The target is a ribbon-helix-helix domain-containing protein from an unclassified Hyphomicrobium.

Target sequence: MLQQRSWREGVPSDGKRPTKRSVIIGKRRTSVIIEDVFWDGLKEMARRRRRTMNRVLLEIATTADEGQSLSSAIRVAVFLHFYDIARGHI

Starting minibinder sequence: SEDLKELVKKIDAAFSALLRLVKRAERGEATEEDAEEVERLKRYFERMVESKFDSFLEELEERESSFGERLKEYFRRLQKTFDYRVDRLEEVFQ

The two are predicted to dock like this:
Amino acid sequence: MLQQRSWREGVPSDGKRPTKRSVIIGKRRTSVIIEDVFWDGLKEMARRRRRTMNRVLLEIATTADEGQSLSSAIRVAVFLHFYDIARGHI
Amino acid sequence: SEDLKELVKKIDAAFSALLRLVKRAERGEATEEDAEEVERLKRYFERMVESKFDSFLEELEERESSFGERLKEYFRRLQKTFDYRVDRLEEVFQ
Repeated sequence: MLQQRSWREGVPSDGKRPTKRSVIIGKRRTSVIIEDVFWDGLKEMARRRRRTMNRVLLEIATTADEGQSLSSAIRVAVFLHFYDIARGHI
Repeated sequence: SEDLKELVKKIDAAFSALLRLVKRAERGEATEEDAEEVERLKRYFERMVESKFDSFLEELEERESSFGERLKEYFRRLQKTFDYRVDRLEEVFQ
């Protein structure tokens, strides 16, 4: 998503460039392109919920809306998780 | 809340749509329909930012851990990137 600035400049804009990550969803190996902040957030979500990254990813993938990309679903899930923490809900 | 979830999803969807338009323009495939879509996205983003998203960002900013600061910075840069790409696409279509 944020990589579009680079098509004109050829340089990542600030270390927020999405990175390709290998993941396993269920039994299927695939990849997702996502920013470090969301990847780190996903790891923290998994830690707090005492679940593996792959388990959390499967849950996100299976609850995503029809047509929603995996990267979009991850960003939403991570944002809501940390927003809830900041407000003291979890 | 469910309202916040929907707002975040809509913002992310708008950026994804804009990214697709930028990729089409990069390939020299931009059309008049794409120009109309840029205008729709611009108006949509301005409404959502002015009415709802800024208040959520302020709230997050005030109650935030250091990790939430990284999220705030991400959304600030997303807003700037959206504006920049809209401006560049409008130049292509004019």

All structures and binding outcomes here are computed predictions, not measurements.

The first mutant is K5L+V8Y, in the binder's helix 1, where Lys5 rests on target Leu80 and Val8 on target Val76 and Phe79. The predicted change in binding is a decrease, so the starting design remains the parent sequence. The mutant cannot be placed reliably on the target. Tyrosine may be too large for the valine's site, though either edit could be responsible.

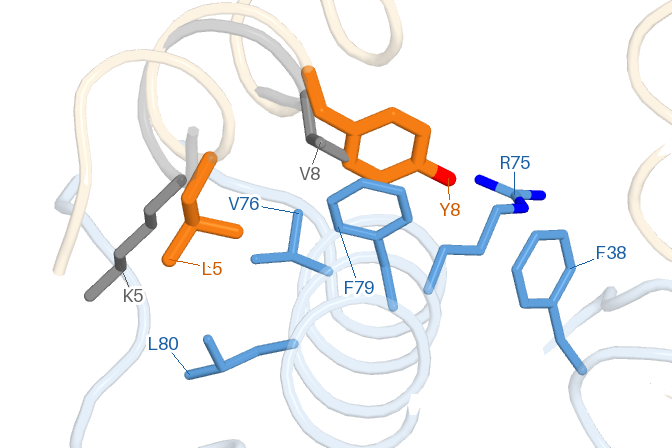
V8Y and K5L near target Val76, Phe79 and Leu80, with old side chains gray, new ones orange and target residues blue. Only one of the repeated predictions is pictured each time, with dashes for its possible hydrogen bonds; the discussion ignores those that don't recur across predictions.

L60F+R85Y changes Leu60 in helix 3, which touches target Tyr83, and Arg85 in helix 4, which touches target Leu2. Applied to the parent sequence, the pair is predicted to favor binding and is carried forward. Phe60 spans target Phe82, Tyr83 and Ala86, while Tyr85 meets target Trp7 and Val11. Both rings plausibly bury more nonpolar surface.

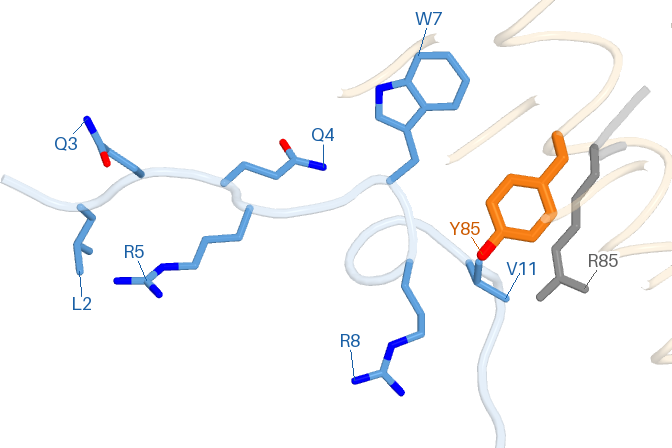
R85Y with target Leu2, Trp7, Arg8 and Val11.

R70F replaces an arginine that lies against target Val37 and forms a salt bridge with Asp40. Were the binder to take it on, the expected result would be a large loss of binding, so it is dropped. No dependable pose emerges, probably because a phenyl ring cannot replace the charge pairing.

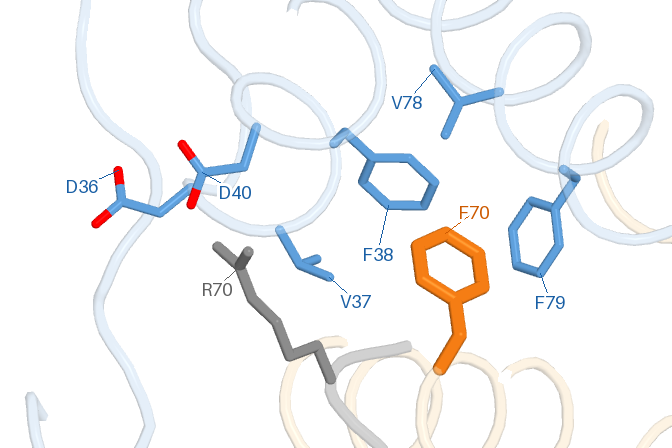
R70F with target Val37, Phe38 and Asp40.

In K5W+E26L+F67N, the original Lys5 touches target Val76 and Leu80, Glu26 hydrogen-bonds to the target's Trp7 backbone, and Phe67 covers target Val37, Gly41, Val78 and Phe82. Relative to the parent sequence, this is a poorer predicted binder and is set aside. The pose shifts, leaving Trp5 on target Val76, Leu26 on target Trp7 and Asn67 on target Ile85. Removing the ring from its hydrophobic patch is one likely cost.

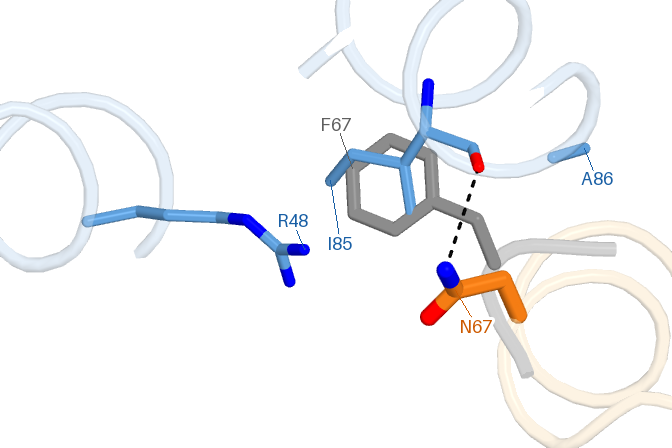
F67N near target Arg48, Ile85 and Ala86, with the old binder laid onto the new pose.

F53Y adds a hydroxyl to a ring that contacts target Phe79. The computed change in binding is essentially none, and the parent sequence stands. Tyr53 holds no steady contact, but binder Tyr74 picks up target Phe79, which may compensate.

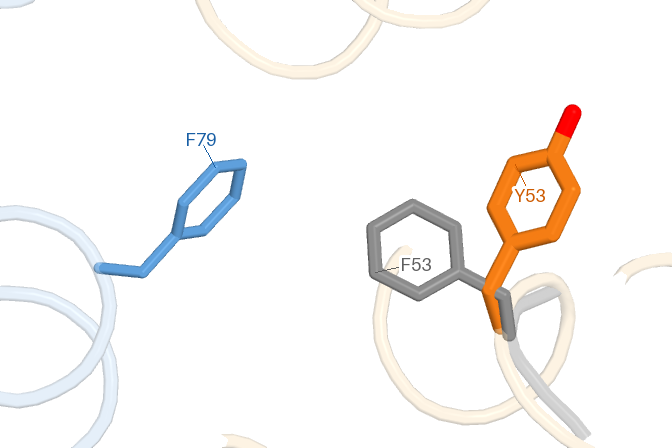
F53Y with target Phe79.

D12Y+R77Q removes two salt bridges, from Asp12 to target Arg75 and from Arg77 to target Asp14; Asp12 also hydrogen-bonds to target Ser72. The pair strongly disfavors predicted binding and is dropped. Tyr12 leans on target Arg75, and Gln77 only grazes target Pro12. Lost charge pairing at either site could explain this.

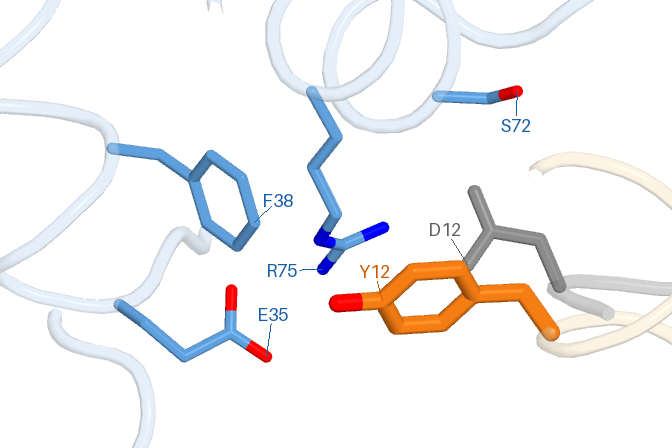
D12Y with target Ser72 and Arg75.

Y84I replaces a tyrosine that hydrogen-bonds to the target's Trp7 backbone and lies along its Gly10, Val11 and Pro12. With this edit, the modelled result is improved binding, and the mutant becomes the parent sequence. Ile84 touches only target Val11, so local contacts do not explain the gain. Repacking elsewhere, including binder Leu57 meeting target Phe79, may contribute.

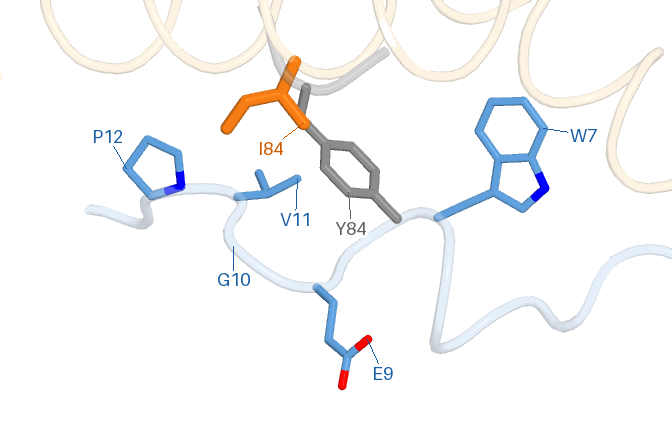
Y84I with target Trp7, Gly10, Val11 and Pro12.

R63T shortens an arginine that touches target Ala86 and hydrogen-bonds to its backbone. The mutant is predicted to bind about as well as the parent sequence, which is retained. Thr63 still reaches Ala86 without the hydrogen bond, suggesting that bond adds little.

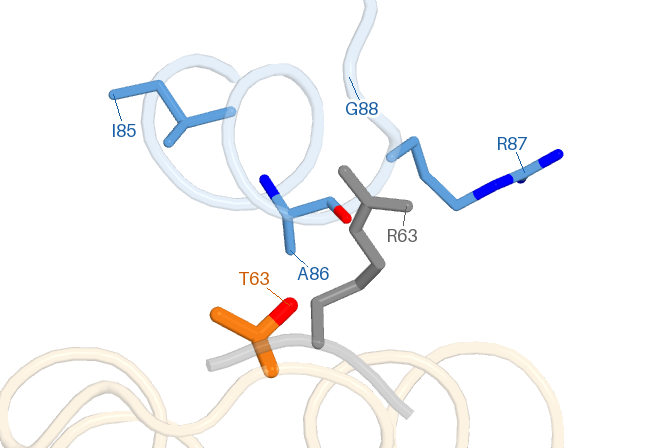
R63T with target Ala86 and Arg87.

E6Y+D12N neutralizes Glu6, which sits near the like-charged target Asp65, and Asp12, the partner of target Ser72 and Arg75. The predicted change is a large decrease in binding, and neither edit is kept. Tyr6 finds no stable partner, and Asn12 only brushes the aspartate's former partners. Both mutants lacking Asp12 fare badly, which points to its charge, although neither isolates it.

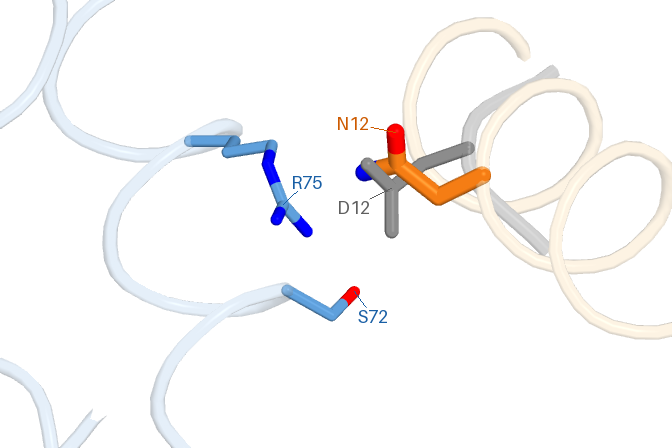
D12N with target Ser72 and Arg75.

A25W+E26Y+R88Y alters three residues that all touch target Trp7; Arg88 also hydrogen-bonds to the target's Glu9 backbone. Applied together, the edits heavily disfavor modelled binding and are discarded. Without a trustworthy pose the cause is uncertain, but three added aromatic side chains may crowd this target loop.

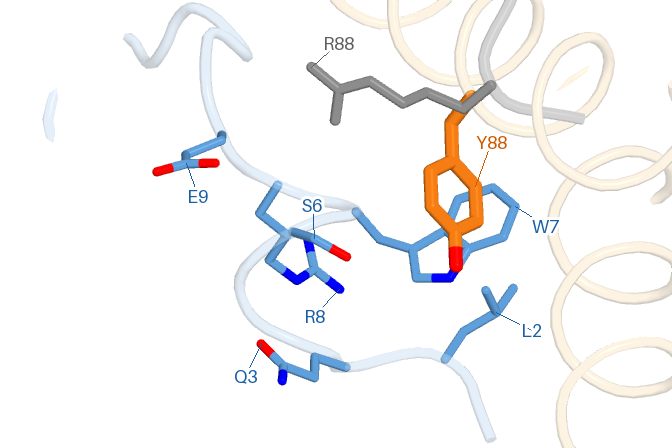
R88Y near target Trp7, Arg8 and Glu9, with the mutant laid onto the earlier design's pose.

In K23E+E59V+T81S, the original Lys23 has no steady contact, Glu59 hydrogen-bonds to target Tyr83 and pairs with Arg87, and Thr81 touches target Val11. Taking on these edits is expected to improve binding, and all are carried forward. Val59 packs against target Tyr83, Ala86 and Arg87, Ser81 hydrogen-bonds to the side chain and backbone of target Ser13, and Glu23 skims target Arg8. The new packing and hydrogen bonds apparently outweigh the lost salt bridge.

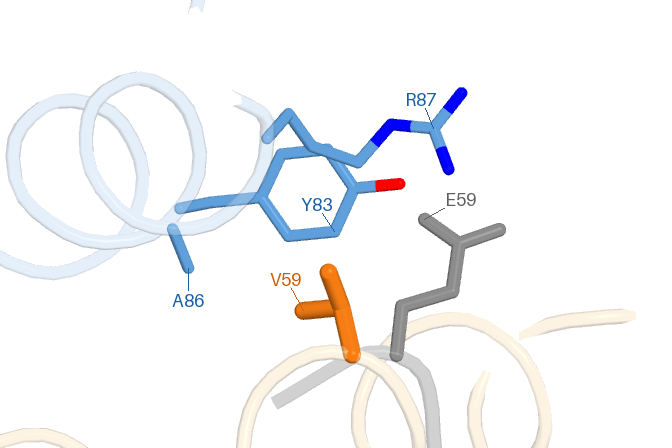
E59V with target Tyr83, Ala86 and Arg87.

F15Y+E64G changes Phe15 in helix 1 and Glu64 in a binder loop, neither in steady contact with the target. Relative to the parent sequence, the mutant is a better predicted binder and takes its place. Tyr15 hydrogen-bonds to target Ser13, while Gly64 stays off the interface. The added hydroxyl is a plausible cause, though glycine could also ease the loop's turn.

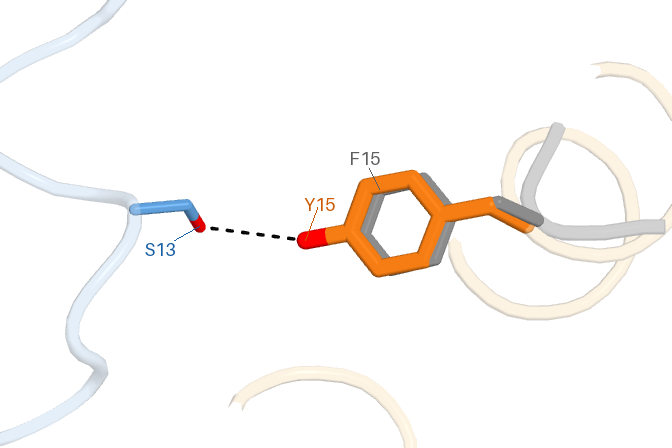
F15Y with target Ser13.

F56W+F67M replaces Phe56, on target Tyr83, and Phe67, on target Val37, Asp40, Gly41 and Phe82. The computed change in binding is negligible, and the parent sequence stays. Both new residues keep the same partners, suggesting that flexible, nonpolar methionine can cover the ring's patch.

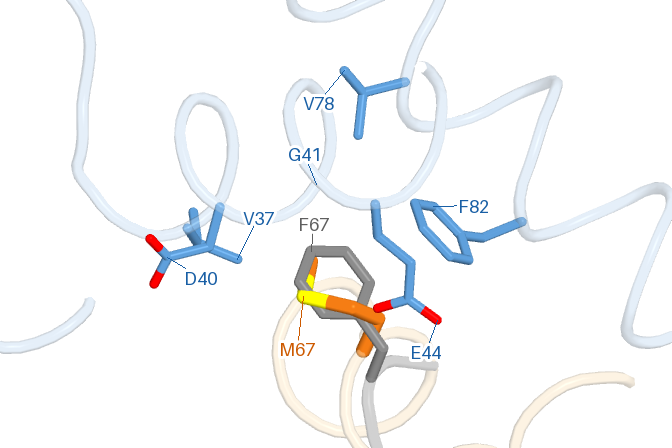
F67M with target Val37, Asp40, Gly41 and Phe82.

L71V+F75M edits helix 4, where Leu71 touches target Phe38 and Phe82, and Phe75 touches target Phe38 and Phe79. The pair is predicted to disfavor binding and is dropped. Val71 contacts target Phe38 and Phe79, but Met75 has no lasting contact. The smaller side chains probably underfill this aromatic cluster.

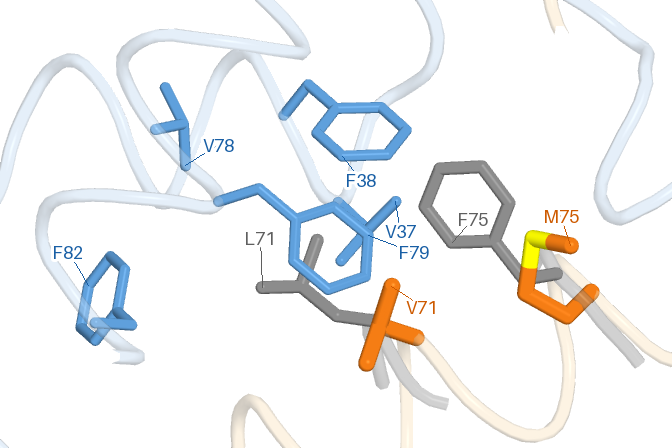
L71V and F75M with target Phe38, Phe79 and Phe82.

In E23D+F60M+L89Q, the original Glu23 grazes target Arg8, Phe60 covers target Phe79, Phe82, Tyr83 and Ala86, and Leu89 rests on target Trp7. Were the binder to adopt these edits, a large loss of binding would be expected, so they are left out. Asp23 gains salt bridges to target Arg8 and Arg17, but Met60 keeps only target Phe82 and Tyr83, and Gln89 scarcely reaches the tryptophan. The new charge pairs seemingly cannot repay the lost hydrophobic packing.

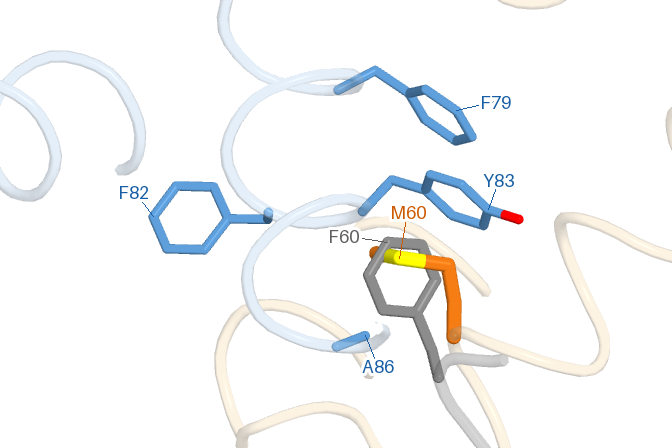
F60M with target Phe79, Phe82, Tyr83 and Ala86.

F56W, now alone, enlarges the ring lying on target Tyr83. It makes a poorer predicted binder than the parent sequence and is not kept. Trp56 still touches that tyrosine, so the contacts offer no clear explanation. The neutral outcome of F56W+F67M suggests that Met67 offsets this cost.

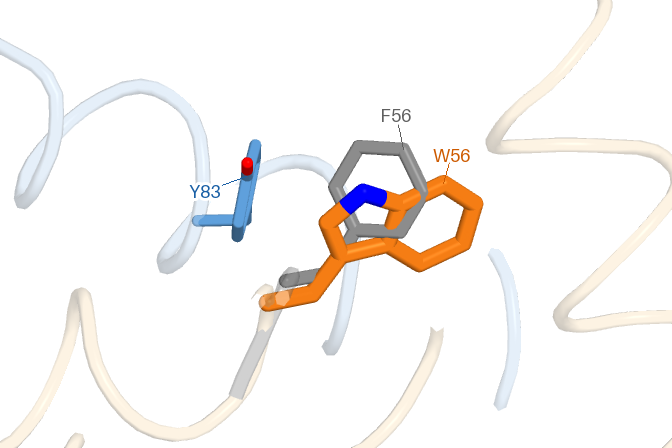
F56W with target Tyr83.

In Y15F+E26K+L57F, the original Tyr15 hydrogen-bonds to target Ser13, Glu26 touches target Trp7 and pairs with Arg8, and Leu57 meets target Phe79. The predicted change is a steep decrease in binding, and the parent sequence stands. Phe15 loses the hydrogen bond, Lys26 keeps only target Trp7, and Phe57 stays on target Phe79 while binder Phe53 and Phe60 lose it. The missing hydroxyl, reversed charge and crowding may all contribute.

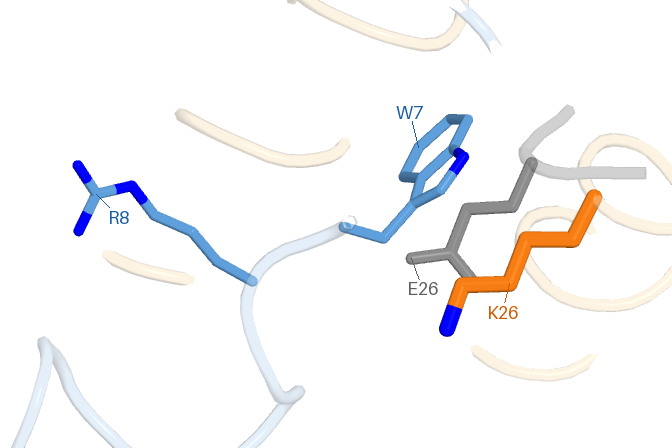
E26K with target Trp7 and Arg8.

The best design overall carries F15Y+K23E+E59V+L60F+E64G+T81S+Y84I+R85Y. It is predicted to bind far better than the start, with a confidently modelled interface.

Final sequence: SEDLKELVKKIDAAYSALLRLVERAERGEATEEDAEEVERLKRYFERMVESKFDSFLEVFEERGSSFGERLKEYFRRLQKSFDIYVDRLEEVFQ

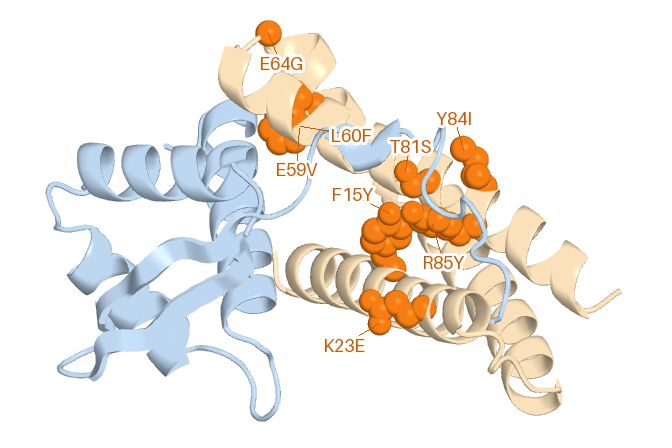
The final complex, with the target pale blue, the binder pale orange and side chains that differ from the start as orange spheres.

The predictions favor a closely fitted hydrophobic center over target Phe38, Phe79, Phe82 and Tyr83, supplied by binder Phe56, Phe60, Leu71 and Phe75, with phenylalanine or methionine at 67 and compact side chains at 8, 57 and 59. Around it they favor binder Arg70 opposite target Asp40, and Asp12 opposite target Arg75. Along the target's N-terminal stretch, they favor hydroxyls at binder positions 15 and 81 for target Ser13, Glu26 for target Arg8, and Ile84, Tyr85 and Leu89 around target Trp7 and Val11. Of these preferences, only those at 56, 70 and 84 rest on single edits; the others are inferred from combinations.

The predictions disfavor removing the charge at binder position 12 or 70, crowding target Trp7 or Phe79 with larger rings, and trading hydrophobic packing for peripheral salt bridges.